# Fitting a nanobody to a PilZ domain

The surface covered by this nanobody lay mostly across the β-strands of a PilZ domain-containing protein from Nitrospirota. It offered an exposed tyrosine, a patch of aliphatic side chains and accessible backbone groups, bordered by loops and charged residues.

Target sequence: MRLRNSPRKYVRYSASIQTDHGAGDGTLFDLSATGCRMQSNAALTPGSYLALHFEVPQAESPLAVEVSVVRWHKDNQFGIEFLRYAEGVRERVSDLIEGRETPVRSNQPVQTEPALDPVAA

Starting nanobody: QVQLQESGGGLVQAGGSLRLSCAASGYTSSINNMGWYRQAPGKEREFVAAILPNGRTFYADSVKGRFTISRDNAKNTVYLQMNSLKPEDTAVYYCAAVVVRGGYSLDVWGQGTQVTVSS

The two are predicted to dock like this:
């Protein structure tokens, strides 16, 4: 499965990852329905599989993607495609991208200009 | 440049078994992981199982304990043994290979093989 031409949301979510080579940490800085871009200190290469748990503000628990694959690697940034979501997580990610869930500080449900947003994060 | 050919699909009664095969040909030195996905009518394609070159395996929770993936690296062939089949396993099963090139990876897909599980 390749990344779809779907909306991307710029984010800054903390993540934990599990690979064949051990655990690591990362930060997601964009997210789509089927993947993300992240930085991590883990030893990842294109084709590696990983489990990914990322924290969304105001969510009760981290969102889990049970199986993901590294699609590209450049300058400690990794393009990740989601292959298997934990139960309910596919829908949660889709809702988040489409604005039906509000991250703590980077989304504005009715406005796109931060200076005019009365409900800033 | 990599081609995948599935075989082994068919019609089977619930509780039965099938064994799928997927043979890779072409520039097979670029292949990393191989695996299986499935797509039921009206649903999106979903991950079923994968096997790494070192033999490590991954399974969707819905098939753990019933399906076994294996790989013959010398033949560039991956197998999916499907036991205790259920009607909800009915789908087109696709073989996929993860091909690695120059800092990126992408999937190559087979044509798919139909598995139909009747009650």
């Amino acid at each position: 499965m390749r990344l779809r031409n779907s909306p991307r949301k710029y984010v800054r979510y903390s993540a934990s990852i599990q690979t064949d080579h051990g655990a690591g940490d990362g930060t997601l800085f964009d997210l789509s329905a089927t993947g993300c871009r992240m930085q991590s200190n883990a030893a990842l290469t294109p084709g590696s599989y990983l489990a990914l748990h990322f924290e969304v503000p105001q969510a009760e628990s981290p969102l889990a993607v049970e199986v993901s694959v590294v699609r590209w690697h450049k300058d400690n940034q990794f393009g990740i495609e989601f292959l298997r979501y934990a139960e309910g997580v596919r829908e949660r990610v889709s809702d988040l991208i489409e604005g039906r869930e509000t991250p703590v500080r980077s989304n504005q449900p009715v406005q796109t200009e931060p200076a005019l947003d009365p409900v800033a994060a | 440049q990599v081609q995948l050919q599935e075989s082994g699909g068919g019609l089977v009664q619930a509780g039965g078994s099938l064994r799928l095969s997927c043979a890779a040909s072409g520039y097979t030195s670029s292949i990393n992981n191989m695996g299986w996905y499935r797509q039921a009518p009206g649903k999106e394609r979903e991950f079923v199982a994968a096997i790494l070159p070192n033999g490590r395996t991954f399974y969707a929770d819905s098939v753990k304990g019933r399906f076994t993936i294996s790989r013959d690296n010398a033949k560039n062939t991956v197998y999916l043994q499907m036991n205790s089949l259920k009607p909800e396993d009915t789908a087109v099963y696709y073989c996929a290979a993860v091909v690695v090139r120059g800092g990126y990876s992408l999937d190559v897909w087979g044509q798919g093989t139909q598995v139909t599980v009747s009650s």

Every structure and effect on binding described here was predicted by computation, not measured. Residues are numbered sequentially along each chain, not by an antibody scheme. Each design was built from the best one so far, called the baseline, and compared with it.

## 1. Serine 105 to lysine

Ser105, in the binder's CDR3 loop, lay against target Pro46 and hydrogen-bonded to Arg71 and the backbones of Val70 and Arg71. Swapping it for lysine was predicted to impair binding, so serine stayed. No reliable pose emerged. A long, positive side chain may have fitted poorly so close to the target's backbone and arginine.

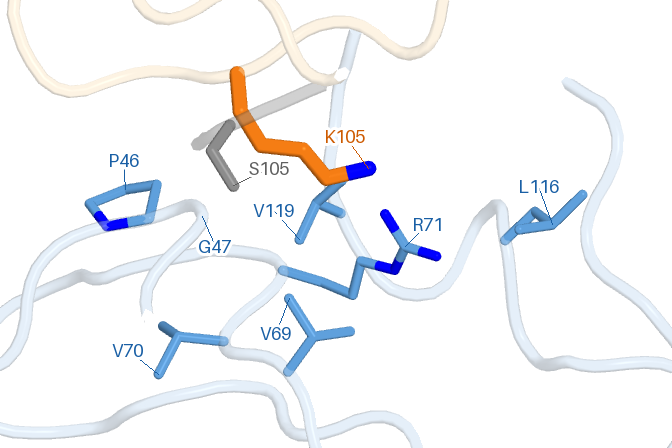
Serine 105 (gray) to lysine (orange), with target residues including Pro46, Val70 and Arg71 in blue. These views use one predicted model apiece and draw its polar contacts as dashes; a bond that most other predictions lack is treated as absent in the text.

## 2. Asparagine 32 to lysine

Asn32 in CDR1 only grazed target Gly47. Lysine here was predicted to improve binding and entered the baseline. It rested on Gly47 and hydrogen-bonded to target Thr45 and the Pro46 backbone, probably because its greater reach brought a donor to that loop. Elsewhere, binder Arg56 gained a hydrogen bond to the backbone of target Thr19.

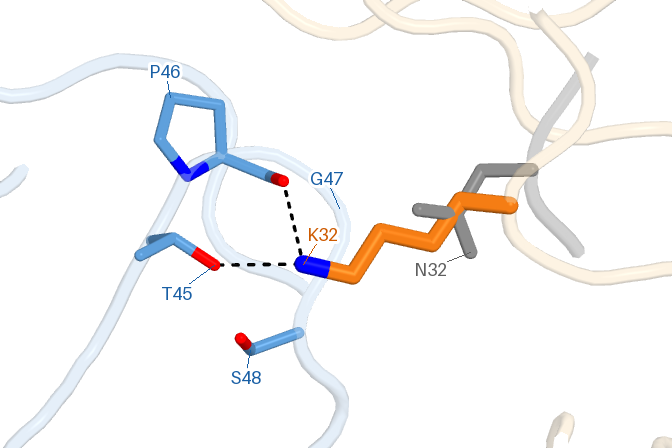
Asparagine 32 to lysine, beside target Thr45, Pro46 and Gly47.

## 3. Lysine 32 to asparagine and arginine 56 to leucine

This design replaced Lys32, which held the target's Thr45–Gly47 stretch, and CDR2's Arg56, which bonded to the backbone of target Thr19. The pair was predicted to impair binding and was dropped. The complex could not be modelled with confidence. Undoing the previous gain plausibly contributed, leaving leucine's share uncertain.

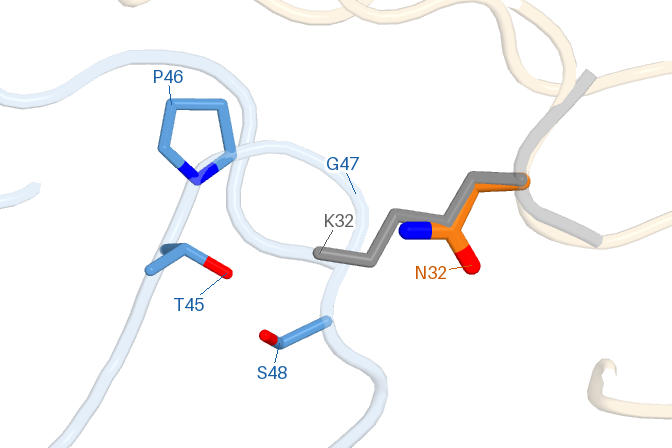
Lysine 32 to asparagine, beside target Thr45, Pro46 and Gly47.

## 4. Arginine 56 to asparagine and serine 105 to aspartate

Binder Arg56 bonded to target Thr19, while Ser105 engaged target Pro46, Val70 and Arg71. Changing both was predicted to impair binding severely, and the baseline stood. There was no dependable pose to inspect. Aspartate cannot donate a hydrogen bond as serine's hydroxyl does, which may have mattered, but the swaps were not tested separately.

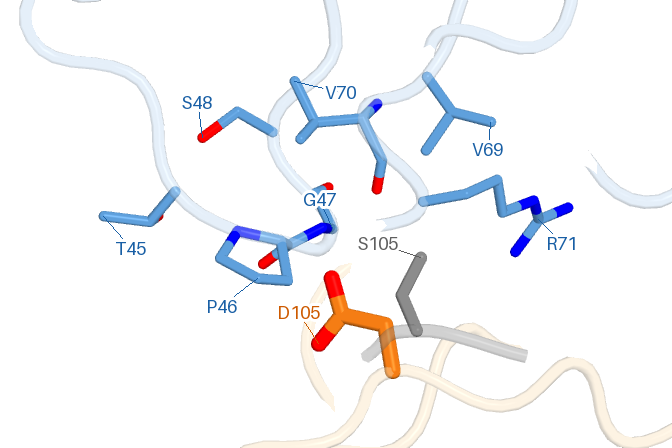
Serine 105 to aspartate, laid onto the earlier pose near target Pro46, Val70 and Arg71.

## 5. Lysine 32 to leucine

Binder Lys32 touched target Gly47 and hydrogen-bonded to Thr45 and Pro46. Leucine was predicted to impair binding, so lysine was kept. The new side chain still met Gly47, but the hydrogen bonds vanished, as did the contact between binder Val100 and target Pro46. This loop apparently rewarded a polar tip more than hydrocarbon alone.

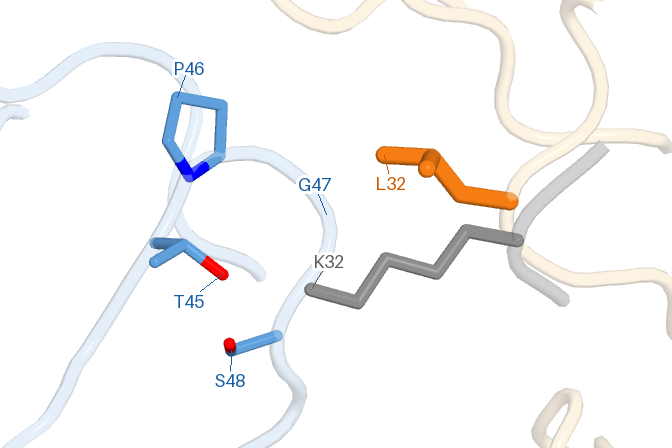
Lysine 32 to leucine, beside target Thr45, Pro46 and Gly47.

## 6. Aspartate 107 to tryptophan

Asp107 in CDR3 formed a salt bridge with target Arg71. The swap to tryptophan was predicted to impair binding and was set aside. In a different pose, Trp107 lay against target Val69 and Arg71 and hydrogen-bonded to the latter's backbone. These contacts seemingly did not repay the loss of the charge pair and the earlier orientation.

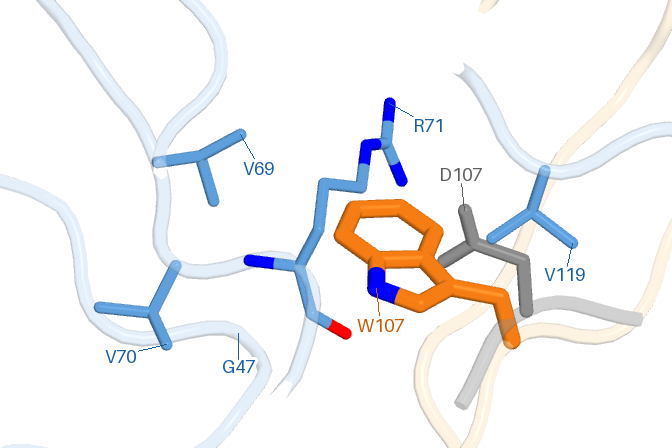
Aspartate 107 to tryptophan near target Val69 and Arg71, with the old binder laid onto the new pose.

## 7. Serine 105 to tyrosine

Binder Ser105 sat beside target Pro46, hydrogen-bonded to Val70 and Arg71. Tyrosine was predicted to impair binding greatly, and serine remained. The design had no trustworthy pose. Although tyrosine also carries a hydroxyl, its ring holds that group much farther out and probably crowded the site.

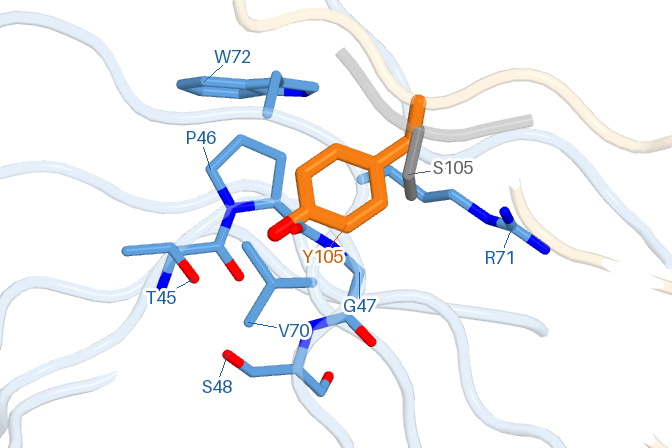
Serine 105 to tyrosine, laid onto the earlier pose near target Pro46, Val70 and Arg71.

## 8. Alanine 50 to tyrosine and tyrosine 104 to valine

Ala50 in CDR2 touched target Tyr49, and Tyr104 in CDR3 leaned on target Trp72. Together the swaps were predicted to impair binding, and neither was retained.

Tyr50 reached target Tyr49 and Val67, whereas Val104 only skimmed the surface. Binder Lys32 lost its contacts with target Thr45 and Gly47, and target Arg84 changed salt-bridge partner from binder Glu46 to Asp61. Either swap could have unsettled the fit.

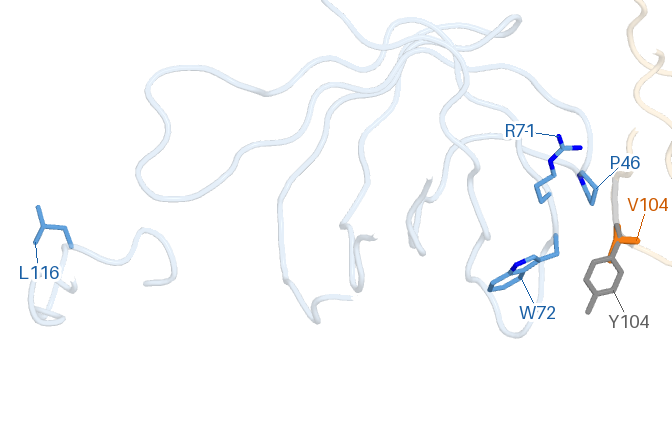
Tyrosine 104 to valine, near target Pro46, Arg71 and Trp72.

## 9. Tyrosine 104 to glutamine

Binder Tyr104, resting on target Trp72, was next changed alone. Glutamine was predicted to leave binding about the same, and the baseline kept tyrosine. Gln104 made only faint contact with target Pro46, Arg71 and Trp72, and binder Glu46 lost its salt bridge to target Arg84. The aromatic contact thus appeared dispensable.

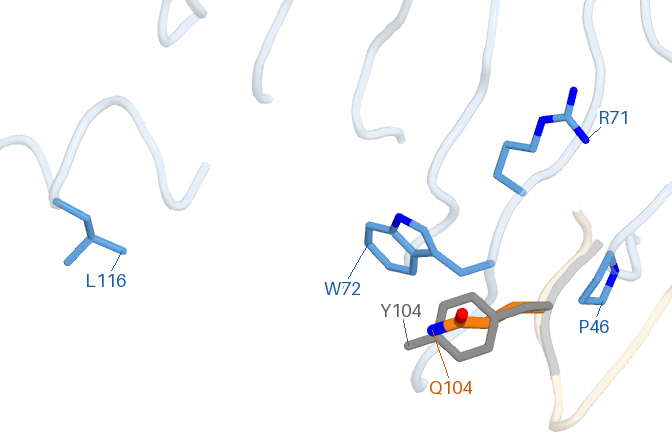
Tyrosine 104 to glutamine, near target Pro46, Arg71 and Trp72.

## 10. Alanine 50 to leucine

Binder Ala50 sat against target Tyr49. With leucine, predicted binding was essentially unchanged, so alanine stayed. Leu50 just brushed target Val67 and Leu83 in a shifted pose. Binder Pro53, Asn54 and Tyr59 gained contacts with target Tyr49, Asp20 and Arg84, respectively, while binder Lys32, Asn33 and Glu46 lost polar interactions. Gains and losses may have cancelled.

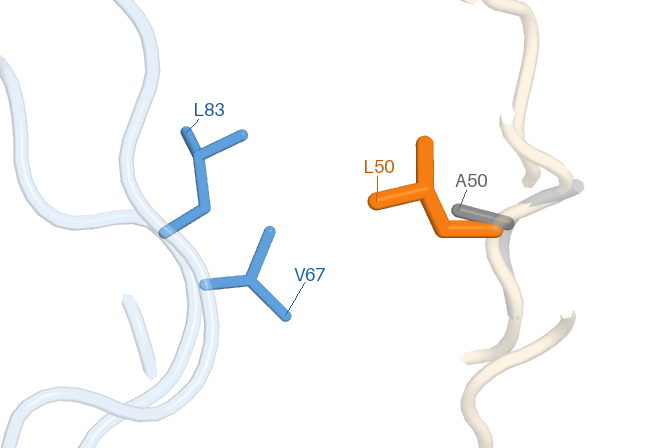
Alanine 50 to leucine near target Val67 and Leu83, with the old binder laid onto the new pose.

## 11. Phenylalanine 58 to tryptophan and glycine 103 to methionine

Phe58 in CDR2 contacted target Tyr49, while Gly103 in CDR3 scarcely reached target Pro46 and Arg71–His73. This design was predicted to improve binding, and both swaps were carried forward.

Trp58 spread across target Thr19, Tyr49 and Leu50. Met103 lay against target His73, their backbones hydrogen-bonded. Binder Ser62 gained a hydrogen bond to target Arg84, and binder Arg56 lost its bond to Thr19. The larger side chains probably covered the surface better, though neither could be credited alone.

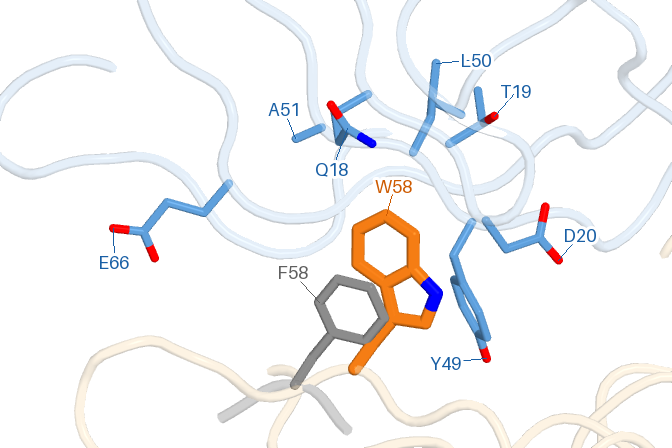
Phenylalanine 58 to tryptophan, among target Thr19, Tyr49 and Leu50.

## 12. Asparagine 33 to aspartate

Asn33 in CDR1 touched target Tyr49 and hydrogen-bonded to the Gly47 backbone. Aspartate was predicted to impair binding sharply and was discarded. No convincing pose was found. Since the side chains are nearly identical in shape, the likely cause was chemical: an amide that could donate to a backbone carbonyl became a charged acceptor.

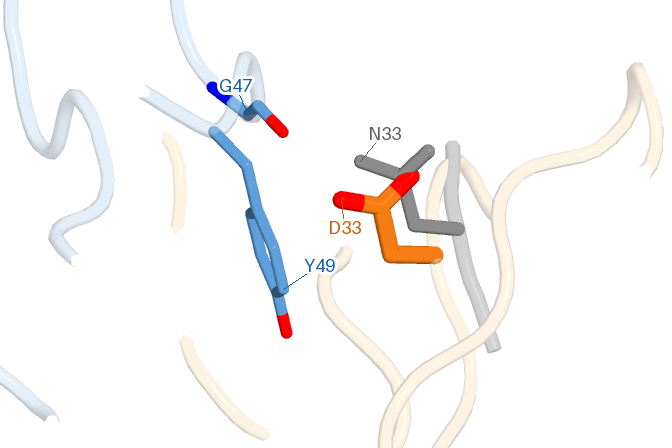
Asparagine 33 to aspartate, beside target Gly47 and Tyr49.

## 13. Serine 105 to methionine

In this baseline, binder Ser105 touched target Pro46 and hydrogen-bonded to Gly47, Val70 and Arg71. Methionine was predicted to impair binding severely, leaving serine in place. The binder could not be positioned reliably. Flexibility was apparently no substitute for small size and a hydroxyl.

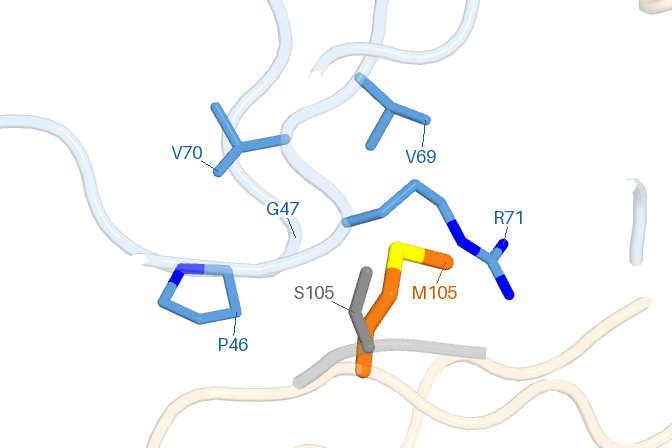
Serine 105 to methionine, near target Pro46, Gly47, Val70 and Arg71.

## 14. Leucine 106 to tyrosine

Leu106 in CDR3 made only glancing contact with target Arg71. Tyrosine was predicted to improve binding and joined the baseline. It touched Arg71 just as lightly, so the contacts did not explain the gain.

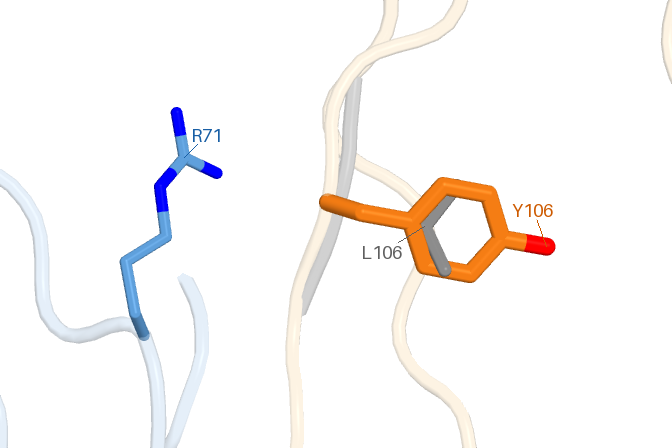
Leucine 106 to tyrosine, near target Arg71.

## 15. Leucine 52 to threonine

Leu52 in CDR2 lay against target Asp20 and Tyr49. Swapping it for threonine was predicted to improve binding, giving a new baseline. Thr52 kept only the Tyr49 contact, while binder Trp58 now touched Asp20 and hydrogen-bonded to it. The smaller residue may have let that carboxylate trade a greasy neighbour for a hydrogen-bond donor.

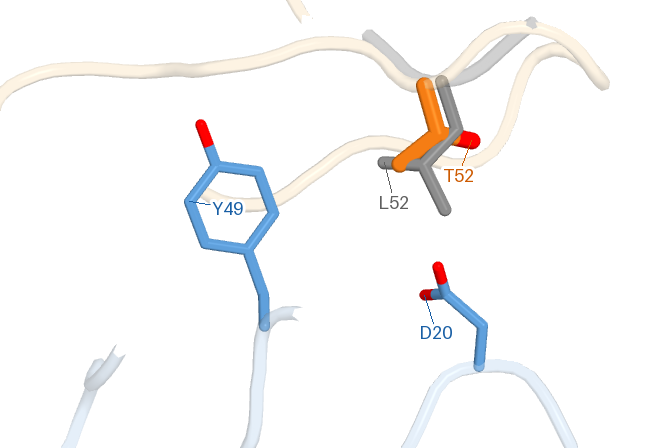
Leucine 52 to threonine, beside target Asp20 and Tyr49.

## 16. Arginine 56 to threonine

Binder Arg56 rested on target Asp20 and hydrogen-bonded to its backbone. Threonine was predicted to make little difference to binding, and arginine was retained. Thr56 touched Asp20 without the hydrogen bond, suggesting that neither that bond nor the positive charge was essential here.

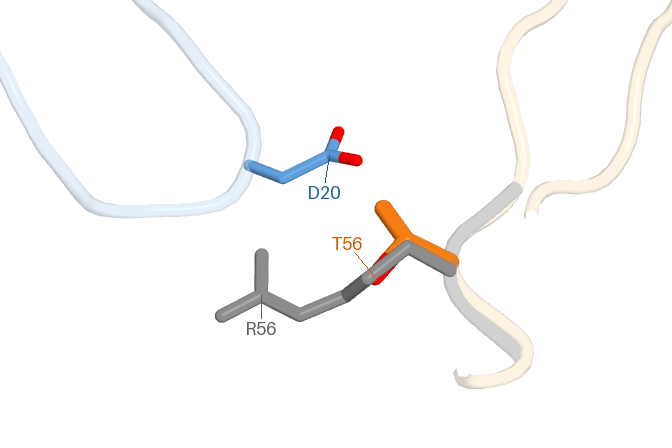
Arginine 56 to threonine, beside target Asp20.

## What the target favored

Design 15 was the best overall, with predicted binding far better than at the start. It carried Lys32, Thr52, Trp58, Met103 and Tyr106, and its interface was modelled with confidence.

Final nanobody: QVQLQESGGGLVQAGGSLRLSCAASGYTSSIKNMGWYRQAPGKEREFVAAITPNGRTWYADSVKGRFTISRDNAKNTVYLQMNSLKPEDTAVYYCAAVVVRGMYSYDVWGQGTQVTVSS

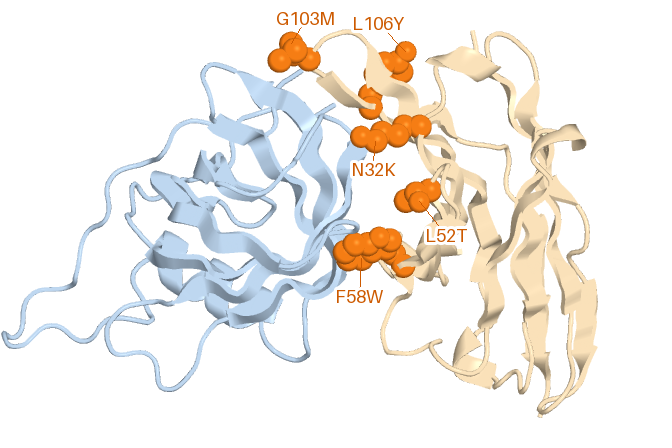
The final complex, with the target pale blue, the binder pale orange and side chains that differ from the start as orange spheres.

The predictions favored well-placed hydrogen-bond donors facing the target's backbone: a long lysine at binder position 32, a neutral amide at 33 and a small serine at 105. They also favored aspartate at 107, opposite target Arg71. Around target Tyr49 and Asp20, they preferred a compact threonine at 52 beside tryptophan at 58, the latter tested only together with methionine at 103. Tyrosine at 106 helped for no evident reason. Framework contacts, including binder Phe47 on target Val67 and Leu83, completed the modelled interface but were never varied.

Binder positions 50, 56 and 104 each tolerated a single swap without benefit. The changes to avoid, by these predictions, were a larger residue at 105, a negative charge at 33, a purely hydrophobic side chain at 32 and aromatic bulk in place of the salt bridge at 107.